Sixteen Mutants of a Minibinder against Cytochrome c: Questions and Answers

The surface that the binder covers is a mostly greasy one: a stretch of helix with exposed nonpolar side chains, flanked by a proline-rich loop on one side and a charged edge on the other. It belongs to the target, a cytochrome c from Cyanobacteriota, one of the small heme proteins that carry electrons. The binder is a three-helix minibinder of 89 residues.

No laboratory measurement stands behind what follows: the structures are modelled, and each effect is called from how a structure prediction model scores the interface. Whether any of these designs really binds is unknown.

Target sequence: MLVGVHHIQAADPYIQAVLTLEGHKERGQGIFQMNCAVCHGIEAQGEVGPSLLGVSARKSKAKLIRQVVSGETPPMPQFQPDPQDMADLLQYLETL
Starting binder sequence: SRRLARMILQAVRIHSRAFTALLREQFAERTPAAIRKAIRDARIMLRYINRMIALLRAEGADPAIIREVQQIKREFYRRYQRLLRRALQ

Here is the predicted structure of the unmutated complex.
């Protein structure tokens, strides 16, 4: 069991770094408006991309981070901000 | 600040490329529904770029960065119009 837990944590140091930080939702809203709102709407209501209202209740933080940074679900582009910026973005998404 | 202006320029570049690829696929489908969605999505992108230019101006960004974003807008619009014309032939 210890080996398995160690392996999971080592698999993505970026996610680990983000999850240790406290987010600031006001900065997160700005990051959302610059990087996400073009597809998801200024109020996260959905436009080109789906609605993100209630998204933190549907997806874990780790899954949200992977979705944002991967670029594997076109047309959503790859986007990997600094860990603090990601933490701020996640805090804002929590308020949706 | 200089960091904010760089973030905006990078975001505009990333999304301009993503929307161009999206529009190309939508217009290639040629159905009336796909064409209508492509037009709507192009307008969304153009409005986004205008908001980013306004933000750069409000923050007093380097005029060279503003001009670079304006050039991205012009290139996106030209490509959108070309794709639209070909889809309607």
């Amino acid at each position: 069991m210890l080996v398995g837990v160690h392996h999971i944590q080592a698999a993505d140091p970026y996610i680990q770094a983000v999850l240790t930080l406290e987010g600031h939702k006001e900065r997160g809203q700005g990051i959302f408006q610059m990087n996400c709102a073009v597809c998801h709407g200024i109020e996260a209501q959905g436009e080109v991309g789906p609605s993100l209202l209630g998204v933190s209740a549907r997806k874990s933080k780790a899954k949200l981070i992977r979705q944002v940074v991967s670029g594997e679900t076109p047309p959503m582009p790859q986007f990997q901000p600094d860990p603090q910026d990601m933490a701020d973005l996640l805090q804002y998404l929590e308020t949706l | 600040s200089r960091r904010l202006a760089r973030m905006i320029l990078q975001a505009v570049r990333i999304h301009s490329r993503a929307f161009t690829a999206l529009l190309r696929e939508q217009f290639a489908e040629r159905t009336p529904a796909a064409i209508r969605k492509a037009i709507r999505d192009a307008r969304i992108m153009l409005r986004y770029i205008n908001r980013m230019i306004a933000l750069l101006r409000a923050e007093g960004a380097d005029p060279a960065i503003i001009r670079e974003v304006q050039q991205i807008k012009r290139e996106f619009y030209r490509r959108y119009q070309r794709l639209l014309r070909r889809a309607l032939q």

In the starting model, two binder helices do the work. On helix 1, Arg3 forms salt bridges with target Asp82 and Asp85 but also lies near the like charge of target Arg27. Leu4 and Ile8 pack against target Met34, Ile14 against Pro77, Phe19 against Val38, Cys39 and Val48, and Leu22 against Pro75. The side chain of His15 hydrogen-bonds to the target's backbone at Asn35. On helix 2, Asp41 rests on target Val48, Ile44 on Val38 and Glu47, and Tyr48 on Met34 and Val38, with its side chain also hydrogen-bonded to the backbone of Met34.

Each mutant below is built on the best design so far and compared with it.

1. Q: Do Arg3→Tyr and Tyr48→Leu, made together, strengthen or weaken the predicted complex with the target?
A: They weaken it, by a large predicted margin, so the starting design stands. Arg3 gives up its salt bridges to target Asp82 and Asp85, and Tyr48 its packing on Met34 and Val38 and its hydrogen bond. The model offers no trustworthy placement for the mutant, so its new contacts cannot be read. A likely reason is that leucine, though greasy, cannot replace the tyrosine's hydrogen bond; the share due to Arg3→Tyr is unknown.

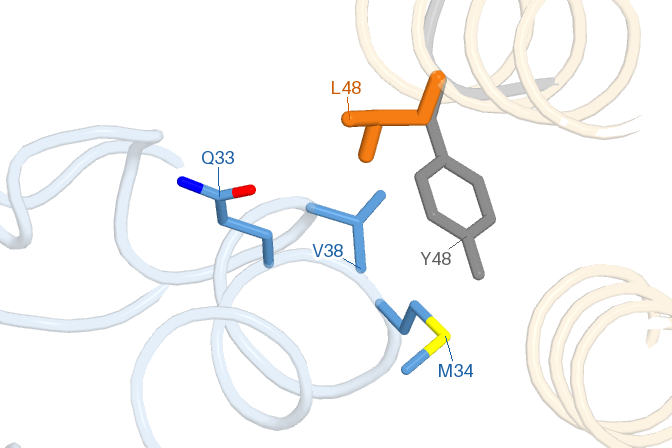
Binder mutation Tyr48→Leu, laid onto the earlier design's pose, with the old side chain in gray, the new one in orange and target residues Gln33, Met34 and Val38 in blue. Each close-up shows one of several predicted models, with close polar atoms joined by dashes; the text counts only contacts that most of the models share.

2. Q: Could you be kind and say whether, after Arg3→Asn and Ile44→Ala, the binder is predicted to attach to the target better than before?
A: No, it is predicted to attach less well, and the starting design is kept. Arg3 had paired with the target's acidic Asp82 and Asp85, while Ile44, on helix 2, had covered Val38 and Glu47. The mutant's pose is too uncertain to show what replaces them. Both mutations plausibly cost something: asparagine has no charge to offer the acids, and alanine is much smaller than isoleucine. The pair cannot be split.

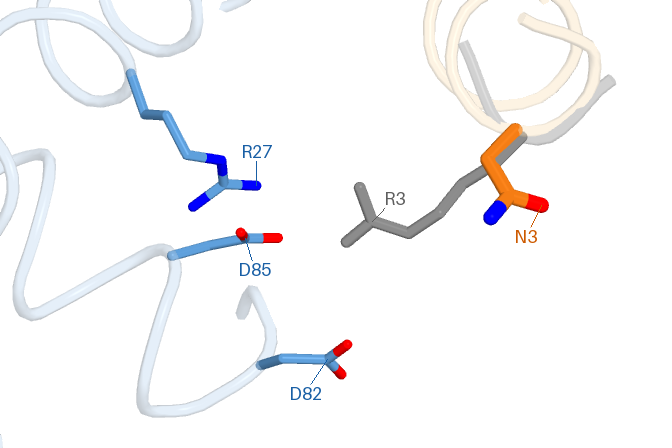
Binder mutation Arg3→Asn, laid onto the earlier design's pose, near target residues Arg27, Asp82 and Asp85.

3. Q: Judge the Ile44→Met, Tyr48→Met mutant: does predicted binding to the target drop?
A: Yes, it drops, and the starting design remains the reference. These neighbors on helix 2 both lie against target Val38, and Tyr48 also holds Met34. With methionine at both places, the model no longer commits to one arrangement. Methionine is nonpolar, so grease alone seems not to be enough; the missing tyrosine hydrogen bond may matter, though Ile44→Met could contribute too.

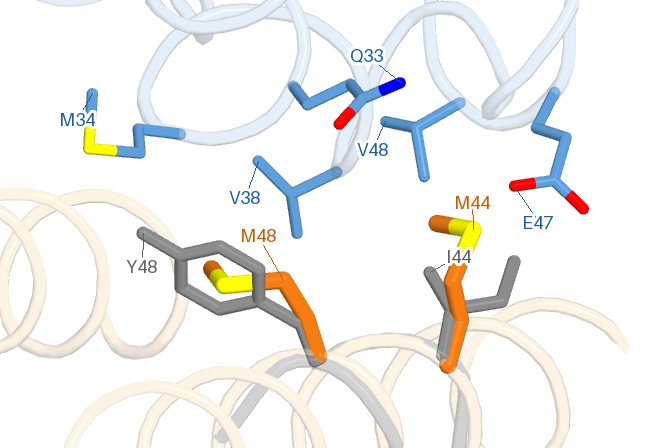
Binder mutations Tyr48→Met and Ile44→Met, laid onto the earlier design's pose, near target residues Gln33, Met34, Val38, Glu47 and Val48.

4. Q: What consequence do His15→Asn and Lys37→Ala have for the predicted binding of the binder to the target?
A: Predicted binding becomes much stronger, and this mutant becomes the best design so far. Asn15, on helix 1, keeps the side-chain hydrogen bond to the backbone of target Asn35 and the packing on Val38, but no longer packs on Asn35 itself. Lys37, on helix 2, has no steady target contact before or after. Elsewhere, Met7 and Ala11 now pack on target Met34. Perhaps the smaller asparagine lets helix 1 settle closer, but the two mutations were not tested apart.

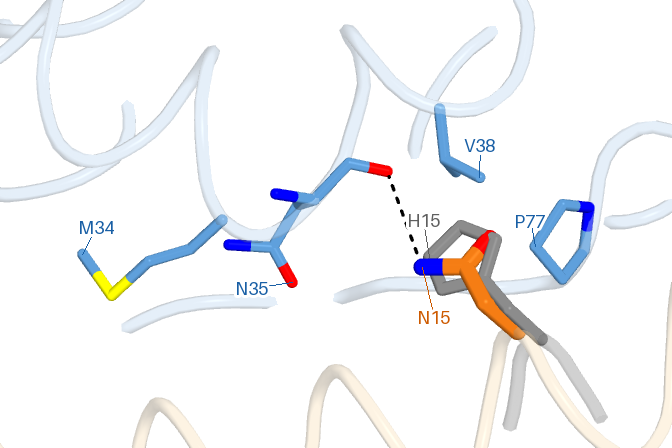
Binder mutation His15→Asn near target residues Met34, Asn35, Val38 and Pro77.

5. Q: Is it true that Met7→Arg and Tyr48→Phe would leave predicted binding to the target unaffected?
A: No, it would drop, and steeply; the best design so far is unchanged. Met7, on helix 1, and Tyr48, on helix 2, both pack on target Met34. The mutant has no dependable pose. Arginine would bring a charge to a nonpolar contact, and phenylalanine keeps the ring of tyrosine but loses the hydroxyl needed for its hydrogen bond. Either could be to blame.

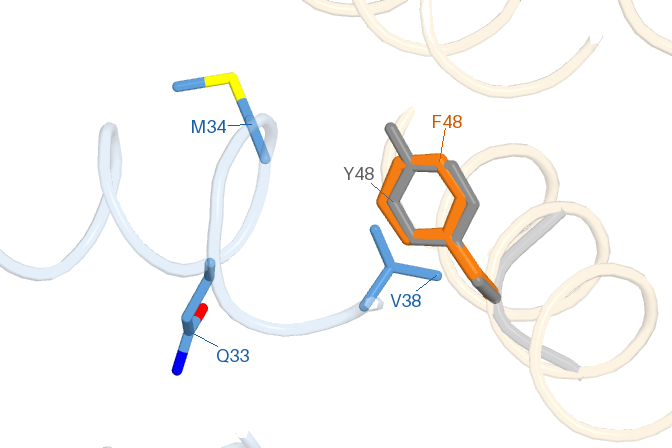
Binder mutation Tyr48→Phe, laid onto the earlier design's pose, near target residues Gln33, Met34 and Val38.

6. Q: Please excuse the basic question, but what do Met45→Gln and Tyr48→Pro do to predicted affinity for the target?
A: They reduce it greatly, and the best design so far is retained. Met45 only grazes target Val38, whereas its helix 2 neighbor Tyr48 packs on Met34 and Val38 and hydrogen-bonds to the target's backbone. The mutant's contacts cannot be judged, because its placement is unreliable. Proline is the likelier culprit, since it disrupts helices as well as removing the tyrosine, but the test does not prove it.

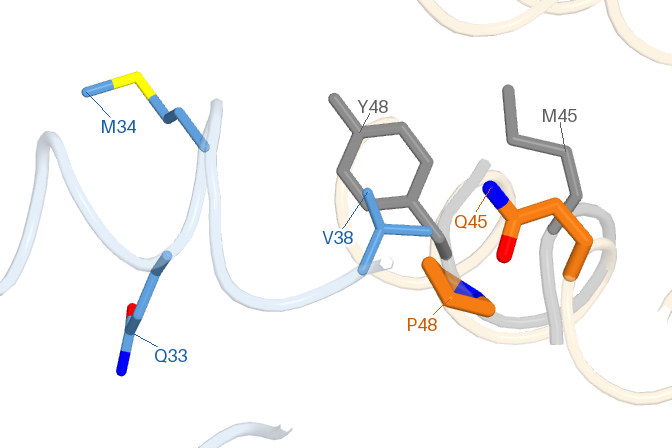
Binder mutations Tyr48→Pro and Met45→Gln, laid onto the earlier design's pose, near target residues Gln33, Met34 and Val38.

7. Q: Do Ile44→Val and Tyr48→Phe strengthen or weaken the predicted complex with the target?
A: They weaken it, again by a wide predicted margin, and nothing is carried forward. Ile44 covers target Val38 and Glu47; Tyr48 sits beside it on Met34 and Val38. Both replacements are conservative, yet the model loses its grip on the pose. Valine is slightly smaller than isoleucine, and phenylalanine lacks the hydroxyl; the loss of the tyrosine's hydrogen bond may be the larger cost, though this pair cannot settle it.

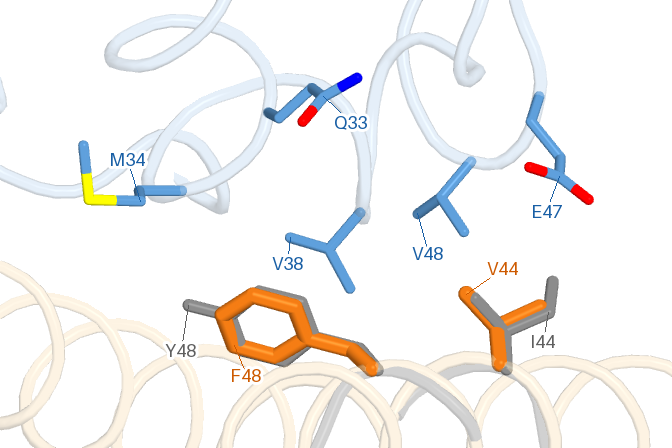
Binder mutations Tyr48→Phe and Ile44→Val, laid onto the earlier design's pose, near target residues Gln33, Met34, Val38, Glu47 and Val48.

8. Q: Could you be kind and say whether, after Arg24→Glu and Lys73→Glu, the binder is predicted to attach to the target better than before?
A: No, the prediction is that it attaches less well, so the best design so far stays. Arg24, on helix 1, and Lys73, on helix 3, have no steady contact with the target, and neither do the glutamates. Both mutations turn a positive charge negative, but the contacts do not explain the loss.

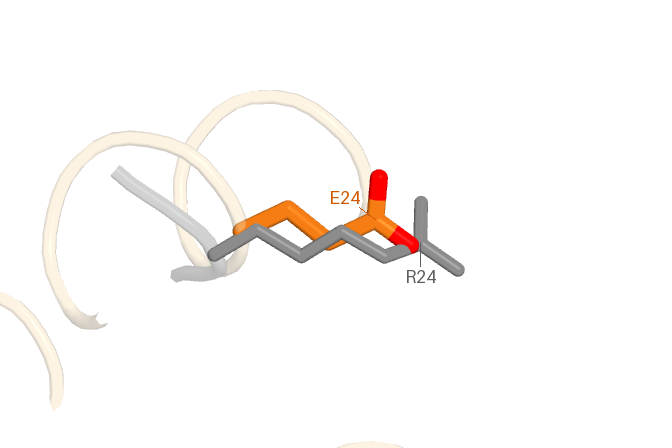
Binder mutation Arg24→Glu, with no target residue close enough to be drawn.

9. Q: Judge the Arg3→Leu, Tyr48→Ser mutant: does predicted binding to the target drop?
A: Yes, it drops a long way, and the best design so far holds its place. Arg3 pairs with target Asp82 and Asp85, and Tyr48 spans Met34 and Val38. No firm pose emerges for the mutant. Serine keeps a hydroxyl but has no ring to cover the greasy patch, which may be why it fails here; leucine also gives up the charge that met the aspartates.

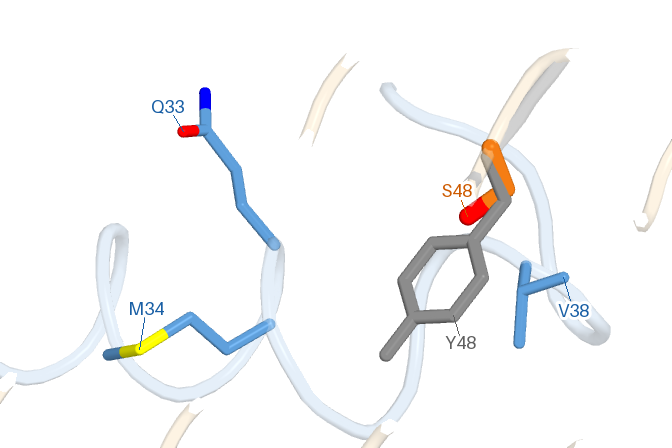
Binder mutation Tyr48→Ser, laid onto the earlier design's pose, near target residues Gln33, Met34 and Val38.

10. Q: What consequence do Met7→Phe and Asn15→Thr have for the predicted binding of the binder to the target?
A: Predicted binding becomes far weaker, and neither mutation is kept. Met7 packs on target Met34, while Asn15, further along helix 1, hydrogen-bonds to the backbone of target Asn35 and packs on Val38. What the new side chains touch is unclear, as the pose is not reliable. Phenylalanine is bulkier and more rigid than methionine, and threonine lacks asparagine's amide; either change could hurt.

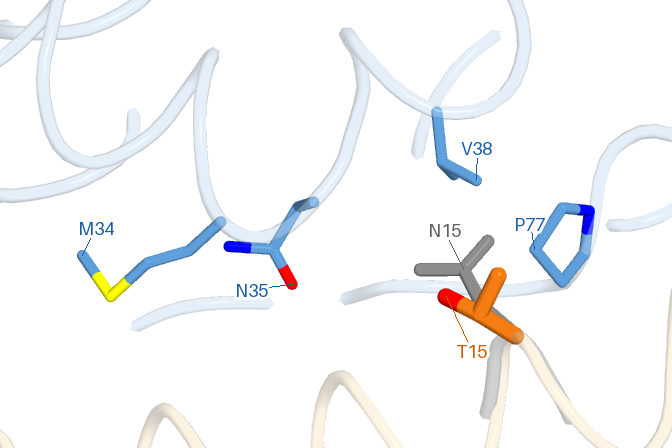
Binder mutation Asn15→Thr, laid onto the earlier design's pose, near target residues Met34, Asn35, Val38 and Pro77.

11. Q: Is it true that Leu22→Met and Tyr48→Lys would leave predicted binding to the target unaffected?
A: No, it would drop sharply, and the best design so far remains in place. Leu22, on helix 1, packs on target Pro75; Tyr48, on helix 2, packs on Met34 and Val38. The model cannot place the mutant with confidence. Lysine probably suits this spot poorly, because it sets a charge against nonpolar side chains, while the effect of Leu22→Met stays hidden.

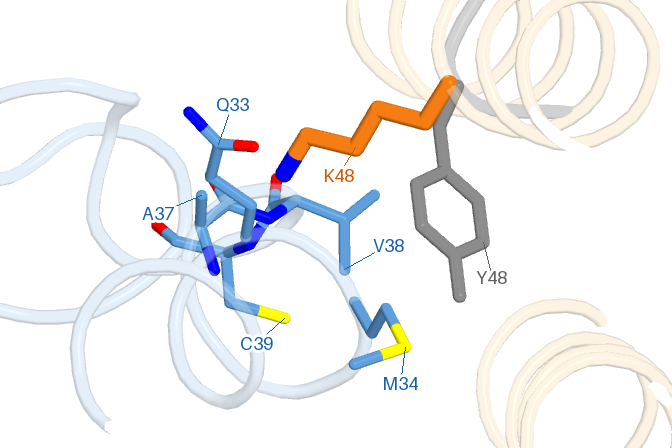
Binder mutation Tyr48→Lys, laid onto the earlier design's pose, near target residues Gln33, Met34, Ala37, Val38 and Cys39.

12. Q: Please excuse the basic question, but what do Arg3→Trp and Ile14→Arg do to predicted affinity for the target?
A: They raise it, and this mutant becomes the best design so far. Arg3 trades its salt bridges with target Asp82 and Asp85, and its unfavorable closeness to Arg27, for a tryptophan that packs on Arg27, Ile31, Met34 and Asp85 and hydrogen-bonds to Asp85. Arg14 still packs on Pro77, as Ile14 did, and adds Phe79 and a hydrogen bond to Asn35. Ala11 loses its contact with Met34. The broad aromatic surface and the longer polar side chain both plausibly help, in unknown shares.

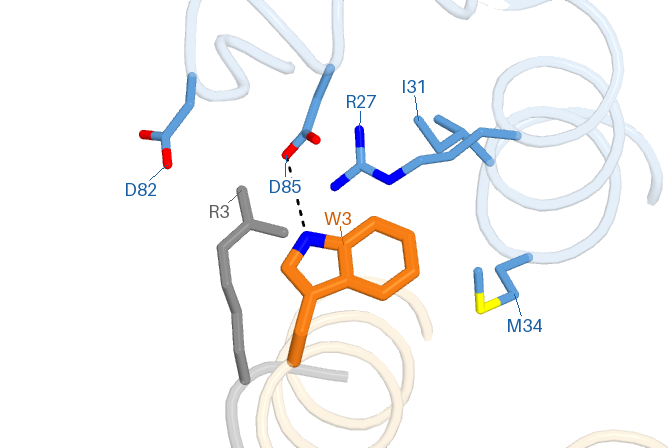
Binder mutation Arg3→Trp near target residues Arg27, Ile31, Met34, Asp82 and Asp85.

13. Q: Do Trp3→Arg and Ala18→Phe strengthen or weaken the predicted complex with the target?
A: They weaken it, and the best design so far keeps Trp3 and Ala18. Arg3 regains the salt bridges to target Asp82 and Asp85 but again lies near Arg27, and the tryptophan's packing is gone. Phe18, on helix 1, reaches Cys39, Pro75 and Met76 in place of Pro77, while Leu22 loses Pro75 and Ala11 regains Met34. The bulky phenylalanine may be displacing Leu22, but the loss could equally come from position 3.

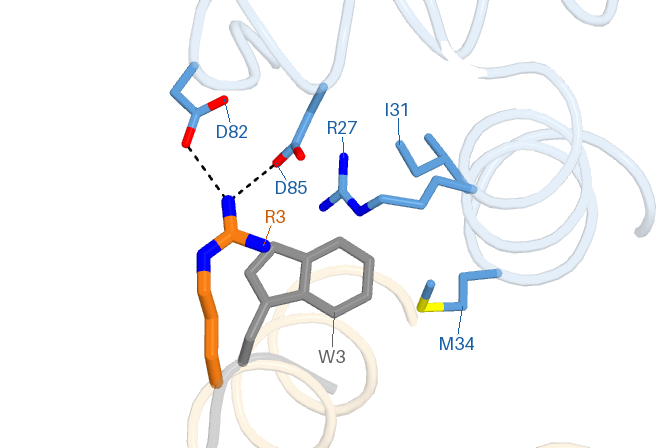
Binder mutation Trp3→Arg near target residues Arg27, Ile31, Met34, Asp82 and Asp85.

14. Q: Could you be kind and say whether, after Tyr48→Arg and Met52→Arg, the binder is predicted to attach to the target better than before?
A: No, it is predicted to attach much less well, and the best design so far is untouched. Tyr48 and Met52, both on helix 2, pack on target Met34, and Tyr48 also reaches Val38. The mutant yields no settled pose. Two positive charges in a largely nonpolar contact are a plausible cause, though their separate costs are unknown.

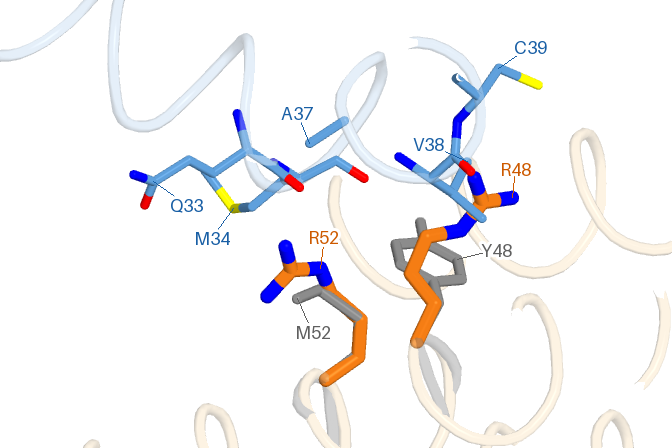
Binder mutations Tyr48→Arg and Met52→Arg, laid onto the earlier design's pose, near target residues Gln33, Met34, Ala37, Val38 and Cys39.

15. Q: Judge the Glu25→Ala, Leu55→Gln mutant: does predicted binding to the target drop?
A: No, it climbs, and this mutant becomes the best design so far. Residue 25, on helix 1, has no steady target contact either way. Residue 55, on helix 2, goes from none to a marginal touch on target Met34. That is too little to account for the gain, so the cause stays open.

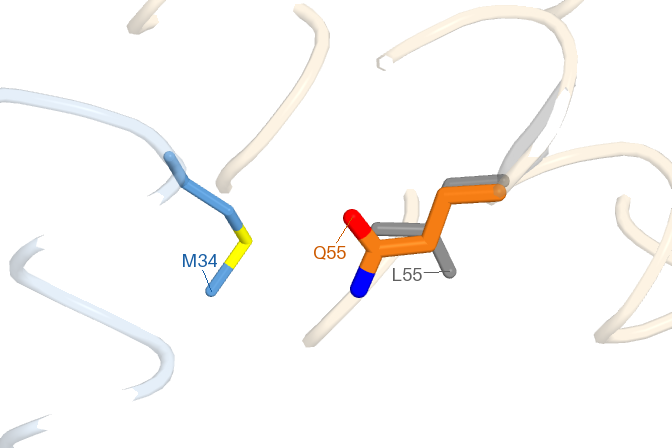
Binder mutation Leu55→Gln near target residue Met34.

16. Q: What consequence do Arg14→Asn and Asn15→Leu have for the predicted binding of the binder to the target?
A: Predicted binding becomes weaker, and both mutations are dropped. Asn14 keeps its packing on target Pro77 and the hydrogen bond to the backbone of Gln78, but loses Phe79 and the hydrogen bond to Asn35 that Arg14 made. Leu15 packs on Asn35, Val38 and Pro77 but no longer hydrogen-bonds to the backbone of Asn35. The extra greasy contact seems not to repay the lost polar ones, whichever position matters more.

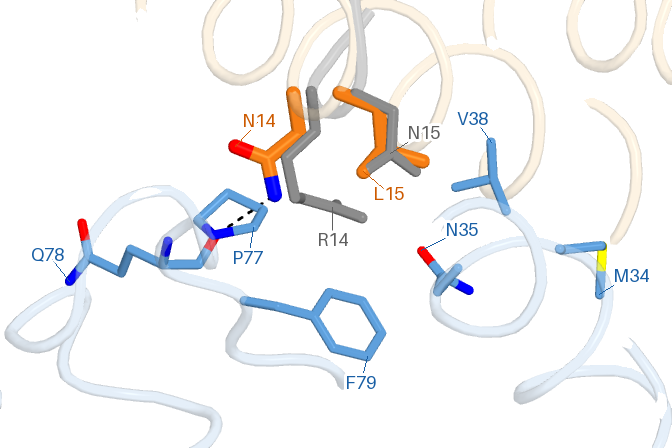
Binder mutations Asn15→Leu and Arg14→Asn near target residues Met34, Asn35, Val38, Pro77, Gln78 and Phe79.

The overall best is therefore the Glu25→Ala, Leu55→Gln mutant, which also carries Arg3→Trp, Ile14→Arg, His15→Asn and Lys37→Ala. It is predicted to be far better than the starting design, with a confidently modelled interface.

Final binder sequence: SRWLARMILQAVRRNSRAFTALLRAQFAERTPAAIRAAIRDARIMLRYINRMIAQLRAEGADPAIIREVQQIKREFYRRYQRLLRRALQ

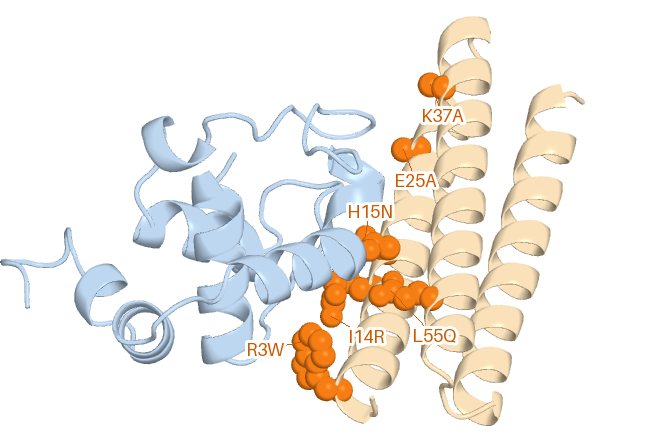
The whole final complex, with the target in pale blue, the binder in pale orange and the side chains that differ from the start as orange spheres.

What does this target want from a binder? The predictions favor a greasy core around target Met34 and Val38, with polar groups placed where they can hydrogen-bond. Tyr48 is the clearest case: leucine, methionine, phenylalanine, proline, serine, lysine and arginine all accompany a predicted loss, and none offers both the ring and the hydroxyl. Each came with a second mutation, so the pattern is strong but not proof.

At position 15, asparagine is favored over histidine, threonine and leucine, apparently for its compact hydrogen bond to the backbone of Asn35. At position 3, tryptophan looks better than arginine beside Arg27 and Asp85, and at position 14 a long arginine looks better than isoleucine or asparagine near Asn35, Pro77 and Phe79. All these comparisons involve paired mutations. Met7, Ile44, Leu22 and Met52 are best left as nonpolar side chains of their present shape, since every mutant that changes one of them is predicted to be worse, though never on its own account alone.

The things to avoid are charges facing Met34, proline within helix 2, and the assumption that any greasy side chain can stand in for a well-placed polar one. Positions without target contact also deserve care, because changes there accompany both predicted gains and losses that the contacts do not explain.